# Fitting a nanobody to integration host factor subunit beta

How can a binder grip an oily helical surface while also satisfying the polar backbone of an exposed strand beside it? That is the chemical problem posed by this site on integration host factor subunit beta from Mariprofundus sp. NF. All structures and binding effects described here are computed, not measured.

Target sequence: MTKSELVEIIAEKQGGITRREAEVVVNTILSVIGDALATGGHVELRGFGSFSTKQRNARLGRNPKTGDSVVVPAKTVPHFKPGKELRERVGSAA

Starting nanobody: QVQLQESGGGLVQSGGSLRLSCAASRNISIFFLVGWYRQAPGNQRELVASIFGDILLTYVDSVKGRFTISRDIAENTVYLQMNSLNPEDTAVYYCKGTRLSGDDPESYWGKGTQVTVSS

Predicted starting complex, target first:
């Protein structure tokens, strides 16, 4: 499912909003999540899960062409923790 | 005309708590997104927390675990519960509501409420 397909579904199901208004809502949701995570913040979606960031520690890696040790620097990555309801829905799907 | 009004600010000692309220002159549910912002003297206004509907909550890193945003449709109000306050939380706090309006979303700001945290 693409973003455009999601916008169409929301506009069809919500009745009383235009496709353009549905697009504003979808874009706002994505921006709010992205902006919060970009600053190391926290996002909670009630009944679904939460987003946060994780710090990966610096480590030694290898240059695949030379075999030399290189430092892989620490970095921050996004992380999603599913809520109980979502875990149960996925665990019972067959 | 739609208006937002903040209240609940004041002077509090470090480690204390305050609860801010953002009341709407009309139904608060016309805003699909409500945010709390703050501005200390000499700084830009920064987002603190936001709530989309009743389900999507965001917090900046400096306040997560200490602040909680919530909405009460029956009281026509969005709240910011602020715990474990420190002097760096001193600022004017503003409520911003965003609603759908034709071609573009419209945003409305409250007048602000002062929060001062003493050491």
């Amino acid at each position: 499912m693409t973003k455009s397909e999601l916008v169409e579904i929301i506009a069809e199901k919500q009745g009383g909003i235009t496709r353009r208004e549905a697009e504003v809502v979808v874009n706002t949701i994505l921006s709010v999540i992205g902006d919060a995570l970009a600053t190391g913040g926290h996002v909670e979606l009630r009944g679904f899960g939460s987003f946060s960031t994780k710090q990966r520690n610096a480590r030694l890696g290898r240059n695949p062409k030379t075999g030399d040790s290189v430092v892989v620097p620490a970095k921050t990555v996004p992380h999603f923790k599913p809520g109980k309801e979502l875990r149960e829905r996925v665990g019972s799907a067959a | 005309q739609v208006q937002l009004q903040e209240s609940g600010g004041g002077l509090v000692q470090s480690g204390g708590s305050l609860r801010l309220s953002c009341a709407a002159s009309r139904n608060i549910s016309i805003f699909f997104l409500v945010g709390w912002y703050r501005q200390a003297p000499g700084n830009q206004r920064e987002l603190v927390a936001s709530i989309f509907g009743d389900i999507l909550l965001t917090y900046v890193d400096s306040v997560k675990g200490r602040f909680t945003i919530s909405r009460d449709i029956a009281e026509n109000t969005v709240y910011l519960q602020m715990n474990s306050l420190n002097p760096e939380d001193t600022a004017v706090y503003y409520c911003k509501g965003t609603r759908l309006s034709g071609d573009d979303p419209e945003s409305y700001w409250g007048k602000g409420t002062q929060v001062t945290v003493s050491s």

Numbering is sequential along each chain and follows no antibody scheme. Mutations are always in the binder. Each variant is made from the current lead, initially the starting nanobody, and its mutations are kept only if it is predicted to bind better.

At the outset, the binder's CDR2 loop pairs backbone to backbone with target His42, Glu44 and Arg46. It also shares a helical surface, from target Arg20 to Ala36, with CDR1 and CDR3.

## The CDR2 strand and its neighbours

Problem: Phe52 rests on target Val25 and Ile29, while Ile55 touches target Arg46 and bonds to its backbone. Should Phe52→Leu + Ile55→Val be prioritized?

Solution: Yes; predicted binding rises, and this variant becomes the current lead. Leu52 keeps target Ile29 and Val55 keeps the backbone bond. Binder Phe32 now reaches target Val25, and binder Leu57 reaches target Arg46. Smaller hydrophobic side chains may let their neighbours settle closer, though neither mutation can be credited alone.

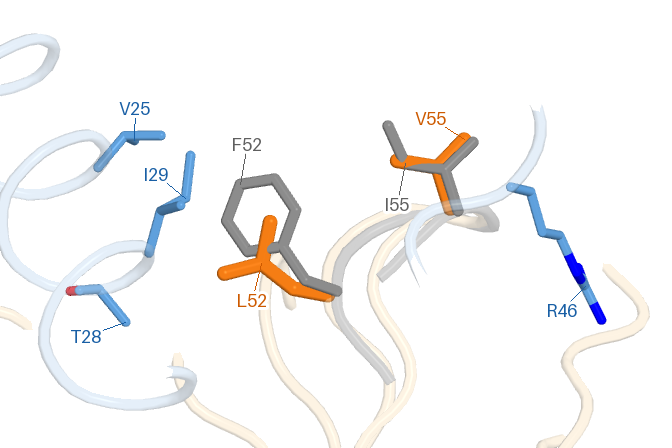
Phe52→Leu and Ile55→Val near target Val25, Thr28, Ile29 and Arg46, with old side chains gray, new ones orange and target residues blue. Dashes in these pictures mark polar contacts in a single prediction; a bond that most other predictions lack is treated as absent in the text.

Problem: Asp54 and Val55 hydrogen-bond to target Arg46. Leu57 pairs with target Glu44 and lies against both target residues. Does binding survive Asp54→Gln + Val55→Trp + Leu57→Asn intact?

Solution: No, it is predicted to weaken greatly. The hydrogen bonds persist and Trp55 reaches target Ile29 and Leu45, but Asn57 loses leucine's packing. Lost nonpolar cover or tryptophan's bulk may outweigh the new contacts.

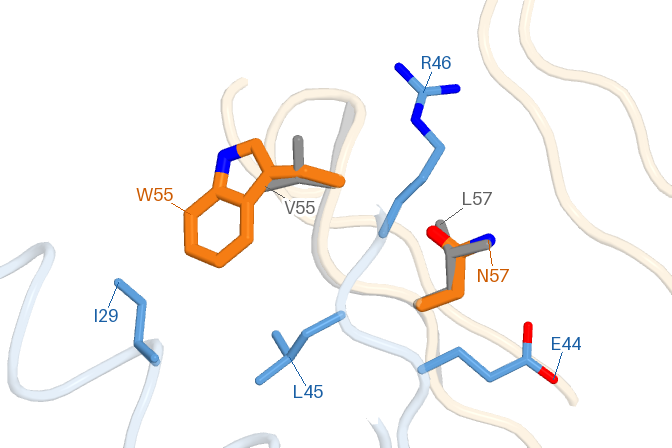
Val55→Trp and Leu57→Asn beside target Ile29, Glu44, Leu45 and Arg46.

Problem: Phe32 lies on target Val25 and Thr28, and Asp104 grazes target Arg20. What verdict does Phe32→Leu + Asp104→Thr deserve?

Solution: Strongly unfavourable; predicted binding falls far. Leu32 keeps both partners, and Thr104 has no stable contact. Binder Thr58 loses target Val32 and binder Leu100 loses target Val25, while binder Leu56 gains target Val43. These shifts do not clearly explain so large a drop.

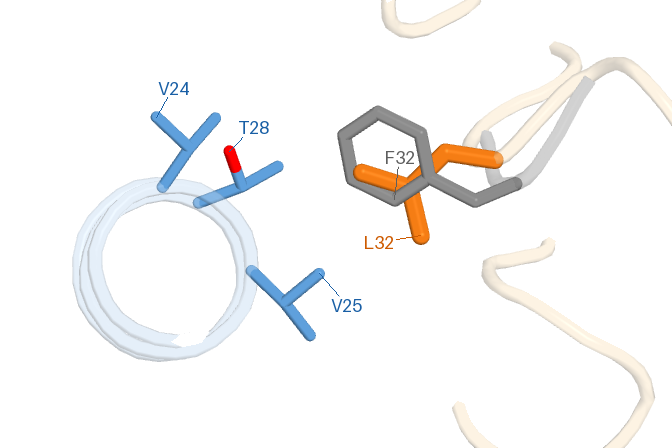
Phe32→Leu beside target Val24, Val25 and Thr28.

Problem: Leu56 nestles among target Ile29, Val32, Ile33 and Leu45. Leu57 lies along target Glu44 and Arg46, and Asp103 makes a backbone hydrogen bond with target Arg20. Does Leu56→Asp + Leu57→Ser + Asp103→Gly bind more tightly or more loosely than the current lead?

Solution: Far more loosely, by prediction, and no reliable bound arrangement emerges. A likely contributor is Asp56, whose carboxylate would give up water to enter an oily pocket.

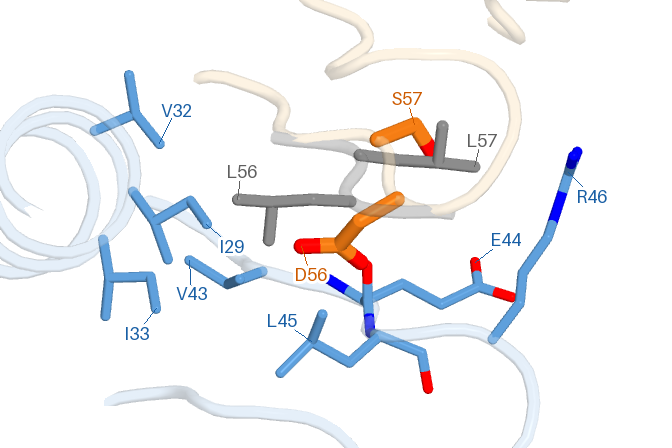
Leu56→Asp and Leu57→Ser overlaid on the lead's pose, near target Ile29, Val32, Ile33, Glu44 and Leu45.

Problem: Phe32 touches target Val25 and Thr28, and Thr58 touches target Val32, Ala36 and Val43. Should Phe32→Leu + Thr58→Val be avoided?

Solution: Yes, predicted binding drops sharply. Leu32 holds its contacts and binder Leu56 gains target Val43, but Val58 loses target Val32. Valine resembles threonine in shape, so the contacts explain little. Phe32→Leu recurs here, which raises suspicion without isolating it.

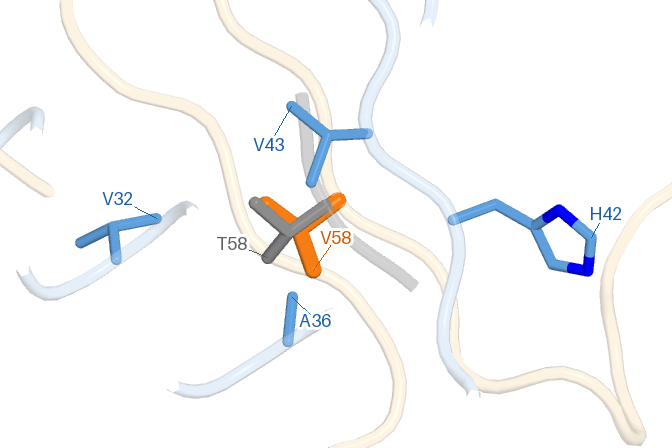
Thr58→Val beside target Val32, Ala36, His42 and Val43.

Problem: Thr58 sits against target Val32, Ala36 and Val43, while Gly102 only brushes target Glu21. Is Thr58→Asp + Gly102→Tyr worth prioritizing?

Solution: No; predicted binding falls steeply, and the binder's placement becomes uncertain. Asp58 would press a charge against nonpolar side chains, and replacing glycine may restrict the shape of CDR3.

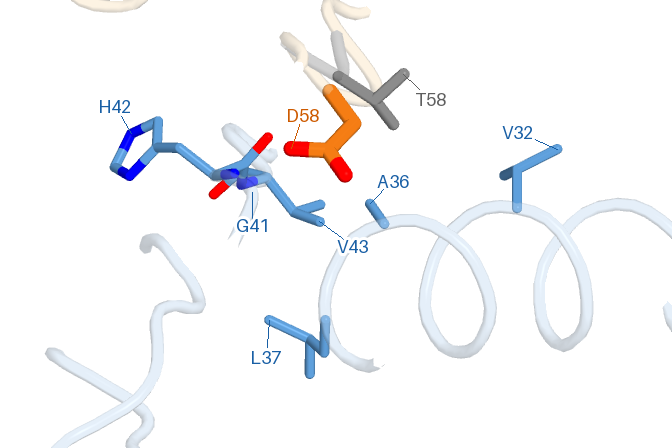
Thr58→Asp overlaid on the lead's pose, near target Val32, Ala36 and Val43.

Problem: Leu33 contacts target Val32, Leu52 contacts target Ile29, and Leu56 occupies the pocket between helix and strand. Does binding come through Leu33→Phe + Leu52→Thr + Leu56→Asn intact?

Solution: No, it is expected to weaken severely, with no dependable model of the complex. Two leucines become polar and another becomes bulkier, plausibly spoiling the fit to the oily surface.

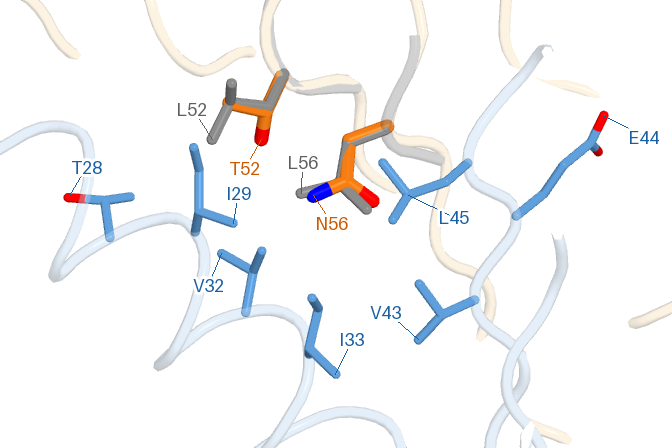
Leu52→Thr and Leu56→Asn overlaid on the lead's pose, near target Thr28, Ile29, Val32, Ile33 and Leu45.

Problem: Leu56 fills that pocket, Leu57 covers target Glu44 and Arg46, and Asp103 bonds with target Arg20. What is the verdict on Leu56→Ser + Leu57→Phe + Asp103→Glu?

Solution: Very unfavourable; computed binding goes far down, and the new contacts cannot be assigned. Serine is small and polar, so it probably leaves the pocket underfilled, although the other mutations may contribute.

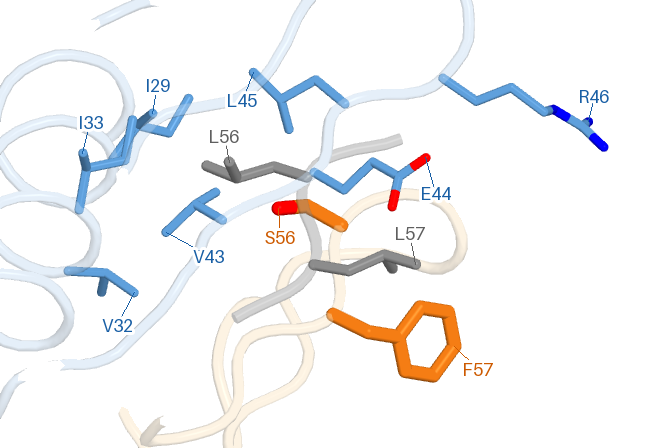
Leu56→Ser and Leu57→Phe near target Ile29, Val32, Ile33, Glu44, Leu45 and Arg46.

Problem: Phe32 meets target Val25 and Thr28, while Leu57 and Tyr59 pair with the backbone of target Glu44 and His42, respectively. Is Phe32→Leu + Leu57→Phe + Tyr59→Gln a tighter or looser binder than the current lead?

Solution: Much looser, in the prediction, with no convincing docking position. The new residues can still form backbone bonds in principle, but their side chains may hold the strand less well. Phe32→Leu is again a possible contributor.

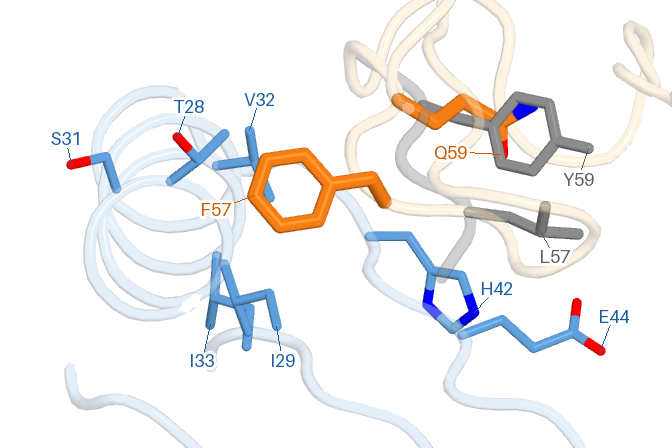
Leu57→Phe and Tyr59→Gln overlaid on the lead's pose, near target Val32, His42 and Glu44.

## The helix under CDR1 and CDR3

Problem: Phe32 covers target Val25 and Thr28, and Asp104 is just within reach of target Arg20. Should Phe32→Thr + Asp104→Ala be avoided?

Solution: Not necessarily; it is predicted to be about neutral, so the current lead stays. Thr32 has no lasting contact, Ala104 skims target Val24, and binder Leu100 picks up target Thr28, perhaps compensating. An aromatic ring at binder position 32 thus appears dispensable here, leaving the results with leucine unexplained.

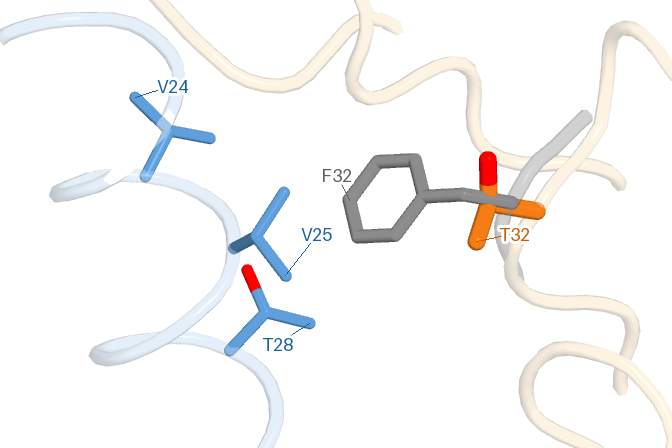
Phe32→Thr beside target Val24, Val25 and Thr28.

Problem: Phe31 has no regular target contact, Asp54 makes a backbone hydrogen bond with target Arg46, and Pro105 touches target Val24. Does Phe31→Leu + Asp54→Glu + Pro105→Leu merit priority?

Solution: Yes; predicted binding rises, and this variant becomes the current lead. Leu31 stays clear of the target, while Glu54 and Leu105 keep their predecessors' partners. Binder Val55 gains packing on target Arg46, but binder Phe32, Leu56 and Thr58 lose target Val25, Ile29 and Val32, respectively. Leucine may cover target Val24 better than proline, though the contacts do not establish which mutation helps.

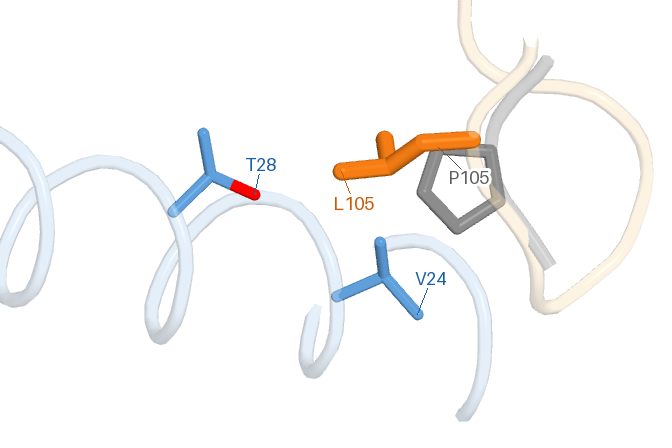
Pro105→Leu beside target Val24 and Thr28.

## The pocket, the strand edge and the charged rim

Problem: Leu56 now sits among target Ile33, Val43 and Leu45. Gly102 grazes target Glu21, and Asp103 rests on target Arg20. Is binding preserved after Leu56→Arg + Gly102→Lys + Asp103→Glu?

Solution: No, it is predicted to weaken drastically, and the complex cannot be modelled with assurance. Lys102 and Glu103 look complementary to the nearby target charges, but burying Arg56 among hydrocarbons probably costs more than they could return.

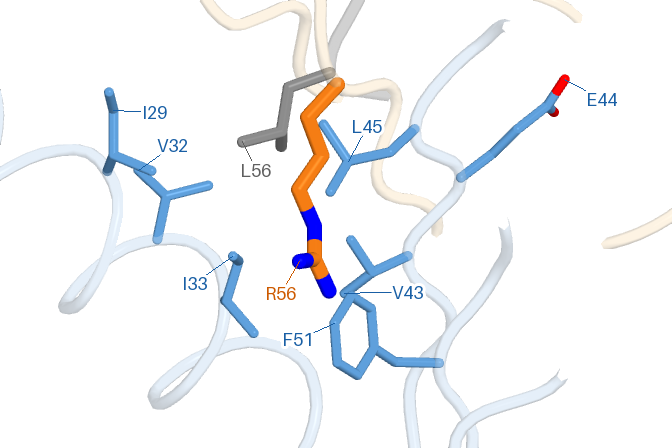
Leu56→Arg overlaid on the lead's pose, near target Ile33, Val43, Leu45 and Phe51.

Problem: Leu52 touches target Thr28 and Ile29, and Leu57 pairs with and leans on target Glu44. How would you judge Leu52→Tyr + Leu57→Val?

Solution: Highly unfavourable; predicted binding plunges, with no trustworthy pose. Tyrosine may crowd the helix, and the shorter valine may cover the strand less well.

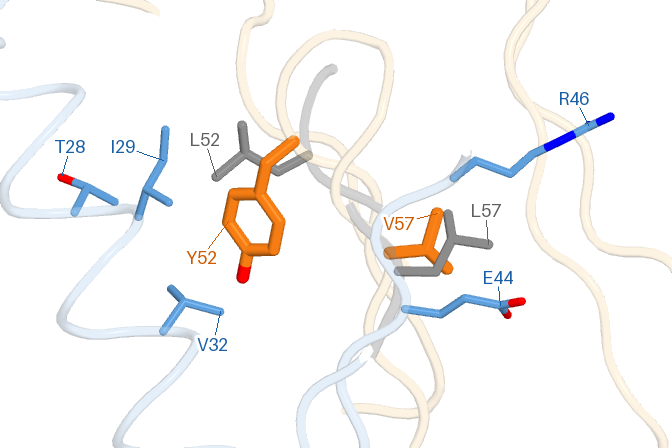
Leu52→Tyr and Leu57→Val near target Thr28, Ile29, Glu44 and Arg46.

Problem: Asp103 lies against target Arg20, and Asp104 has no persistent partner. Does Asp103→Glu + Asp104→Asn tighten or loosen binding?

Solution: Neither; it is predicted to bind about as well, and the current lead stays. Glu103 keeps the contact and adds a salt bridge to target Arg20, while Asn104 stays free. Water competes for exposed charges, which may explain the lack of gain. The result also suggests that Glu103 was not the main problem in earlier variants.

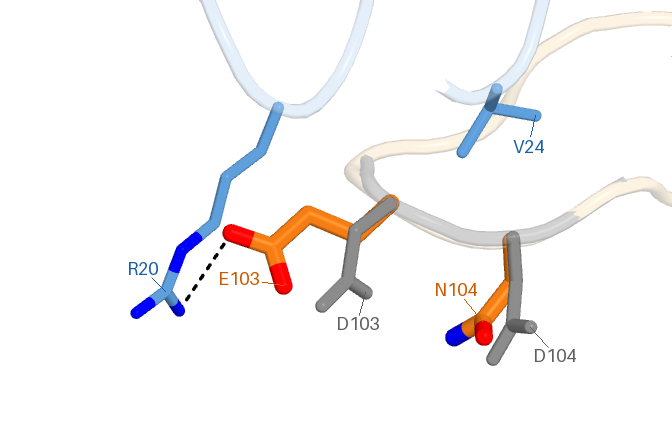
Asp103→Glu and Asp104→Asn near target Arg20 and Val24.

Problem: Phe32 touches target Thr28, and Val55 both contacts target Arg46 and pairs with its backbone. Is Phe32→His + Val55→Arg one to avoid?

Solution: Yes, predicted binding drops heavily, and the binder finds no well-defined position. Arg55 would place a positive charge beside target Arg46, so repulsion is plausible, though His32 may share the blame.

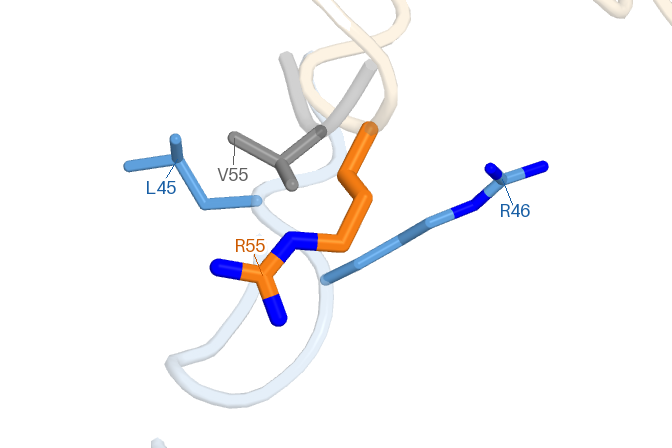
Val55→Arg overlaid on the lead's pose, beside target Leu45 and Arg46.

## The leucines of CDR2 and CDR3

Problem: Leu56 contacts target Ile33, Val43 and Leu45, and Leu100 contacts target Glu21 and Val24. Should Leu56→Ile + Leu100→Ile be a priority?

Solution: No; expected binding falls greatly, and the pose is unresolved. Isoleucine has leucine's size and oiliness but branches nearer the backbone, so shape probably matters at one or both positions.

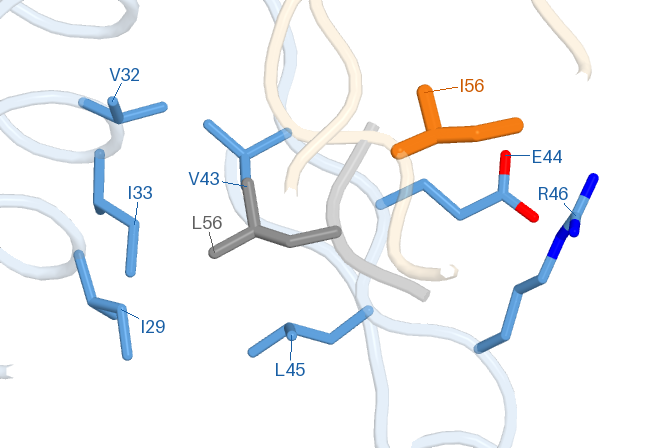
Leu56→Ile overlaid on the lead's pose, near target Ile33, Val43 and Leu45.

Problem: Leu57 runs along target Glu44, and Leu100 lies on target Glu21 and Val24. Does binding withstand Leu57→Tyr + Leu100→Phe?

Solution: No, it weakens greatly in the prediction, leaving the new contacts unknown. Broad, rigid rings may not fit where branched leucines do.

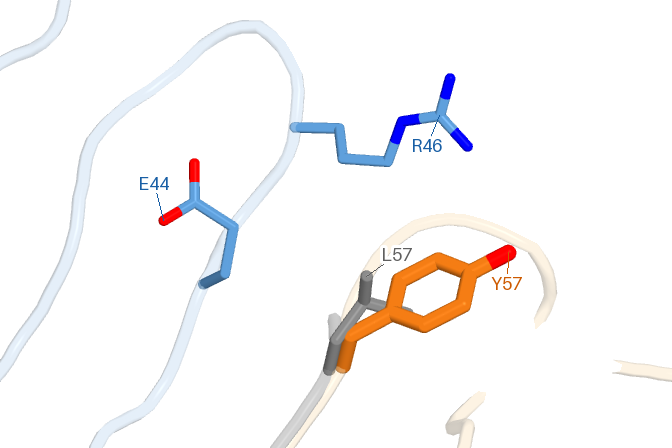
Leu57→Tyr beside target Glu44 and Arg46.

Problem: Leu56 sits in its pocket, Gly102 brushes target Glu21, and Asp104 is unengaged. What verdict fits Leu56→Phe + Gly102→Ala + Asp104→Thr?

Solution: Strongly unfavourable; computed binding goes far down, without a credible bound structure. Phenylalanine may overfill the pocket, or the CDR3 mutations may disturb that loop.

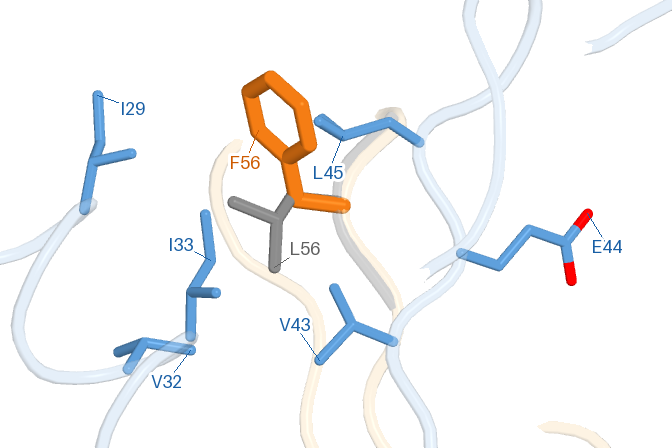
Leu56→Phe overlaid on the lead's pose, near target Ile33, Val43 and Leu45.

Problem: Leu56 touches target Ile33, Val43 and Leu45, and Leu105 touches target Val24. Does Leu56→Ile + Leu105→Thr bind more tightly or more loosely than the current lead?

Solution: Far more loosely, as predicted, with its placement again in doubt. The recurrence of Ile56 points toward a shape mismatch, but Thr105 also offers less nonpolar surface to target Val24.

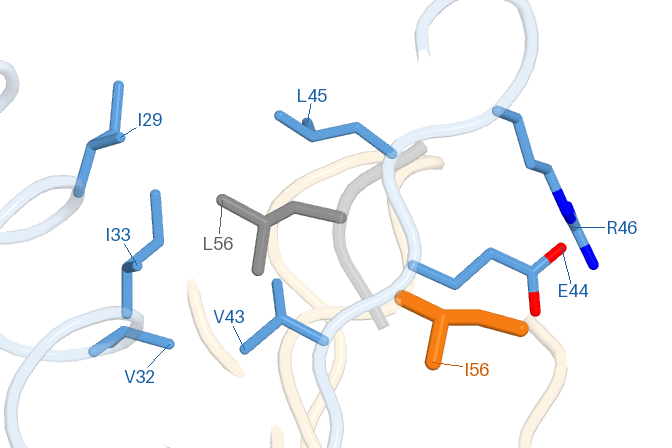
Leu56→Ile overlaid on the lead's pose, among target Ile29, Val32, Ile33, Val43 and Leu45.

## The whole interface

The best design carries Phe31→Leu + Phe52→Leu + Asp54→Glu + Ile55→Val + Pro105→Leu. It is predicted to bind far better than the starting nanobody, and its interface is modelled with confidence.

Final sequence: QVQLQESGGGLVQSGGSLRLSCAASRNISILFLVGWYRQAPGNQRELVASILGEVLLTYVDSVKGRFTISRDIAENTVYLQMNSLNPEDTAVYYCKGTRLSGDDLESYWGKGTQVTVSS

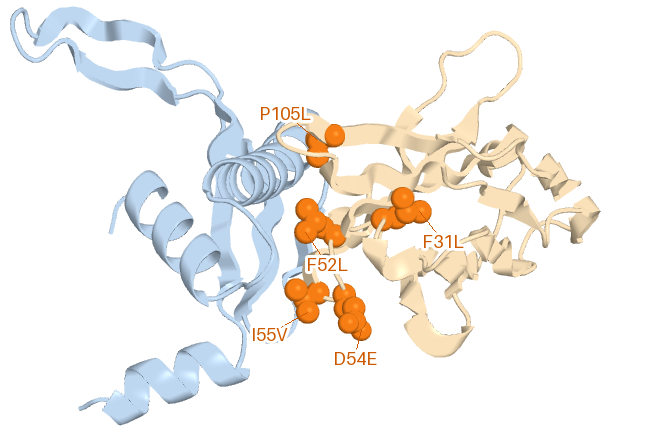
The final complex, with the target pale blue, the binder pale orange and side chains that differ from the start as orange spheres.

The predictions favour a CDR2 strand whose positions 55, 57 and 59 pair with the backbone of target Arg46, Glu44 and His42. Binder Glu54 adds a hydrogen bond at one end, and framework Asp61 and Lys64 meet target His42 at the other. Along this strand, the favoured side chains are a compact valine at 55, leucine at 57 and the original tyrosine at 59.

The oily surface appears to want closely fitted, mostly aliphatic side chains. These are binder Leu56 against target Ile33, Val43 and Leu45, binder Thr58 against target Ala36 and Val43, binder Leu52 and Leu33 on the helix, and binder Leu100 and Leu105 over target Val24. Every variant replacing Leu56 or Leu57 is predicted to be far worse, although each also carries other mutations.

There seems to be more freedom at binder positions 103 and 104, where an added salt bridge brings no predicted gain. Position 32 tolerates threonine in one combination but fares poorly in those with leucine or histidine. The predictions argue against charged or polar residues in the pocket, a positive charge beside target Arg46, aromatic rings in place of the fitted leucines, and treating isoleucine as interchangeable with leucine.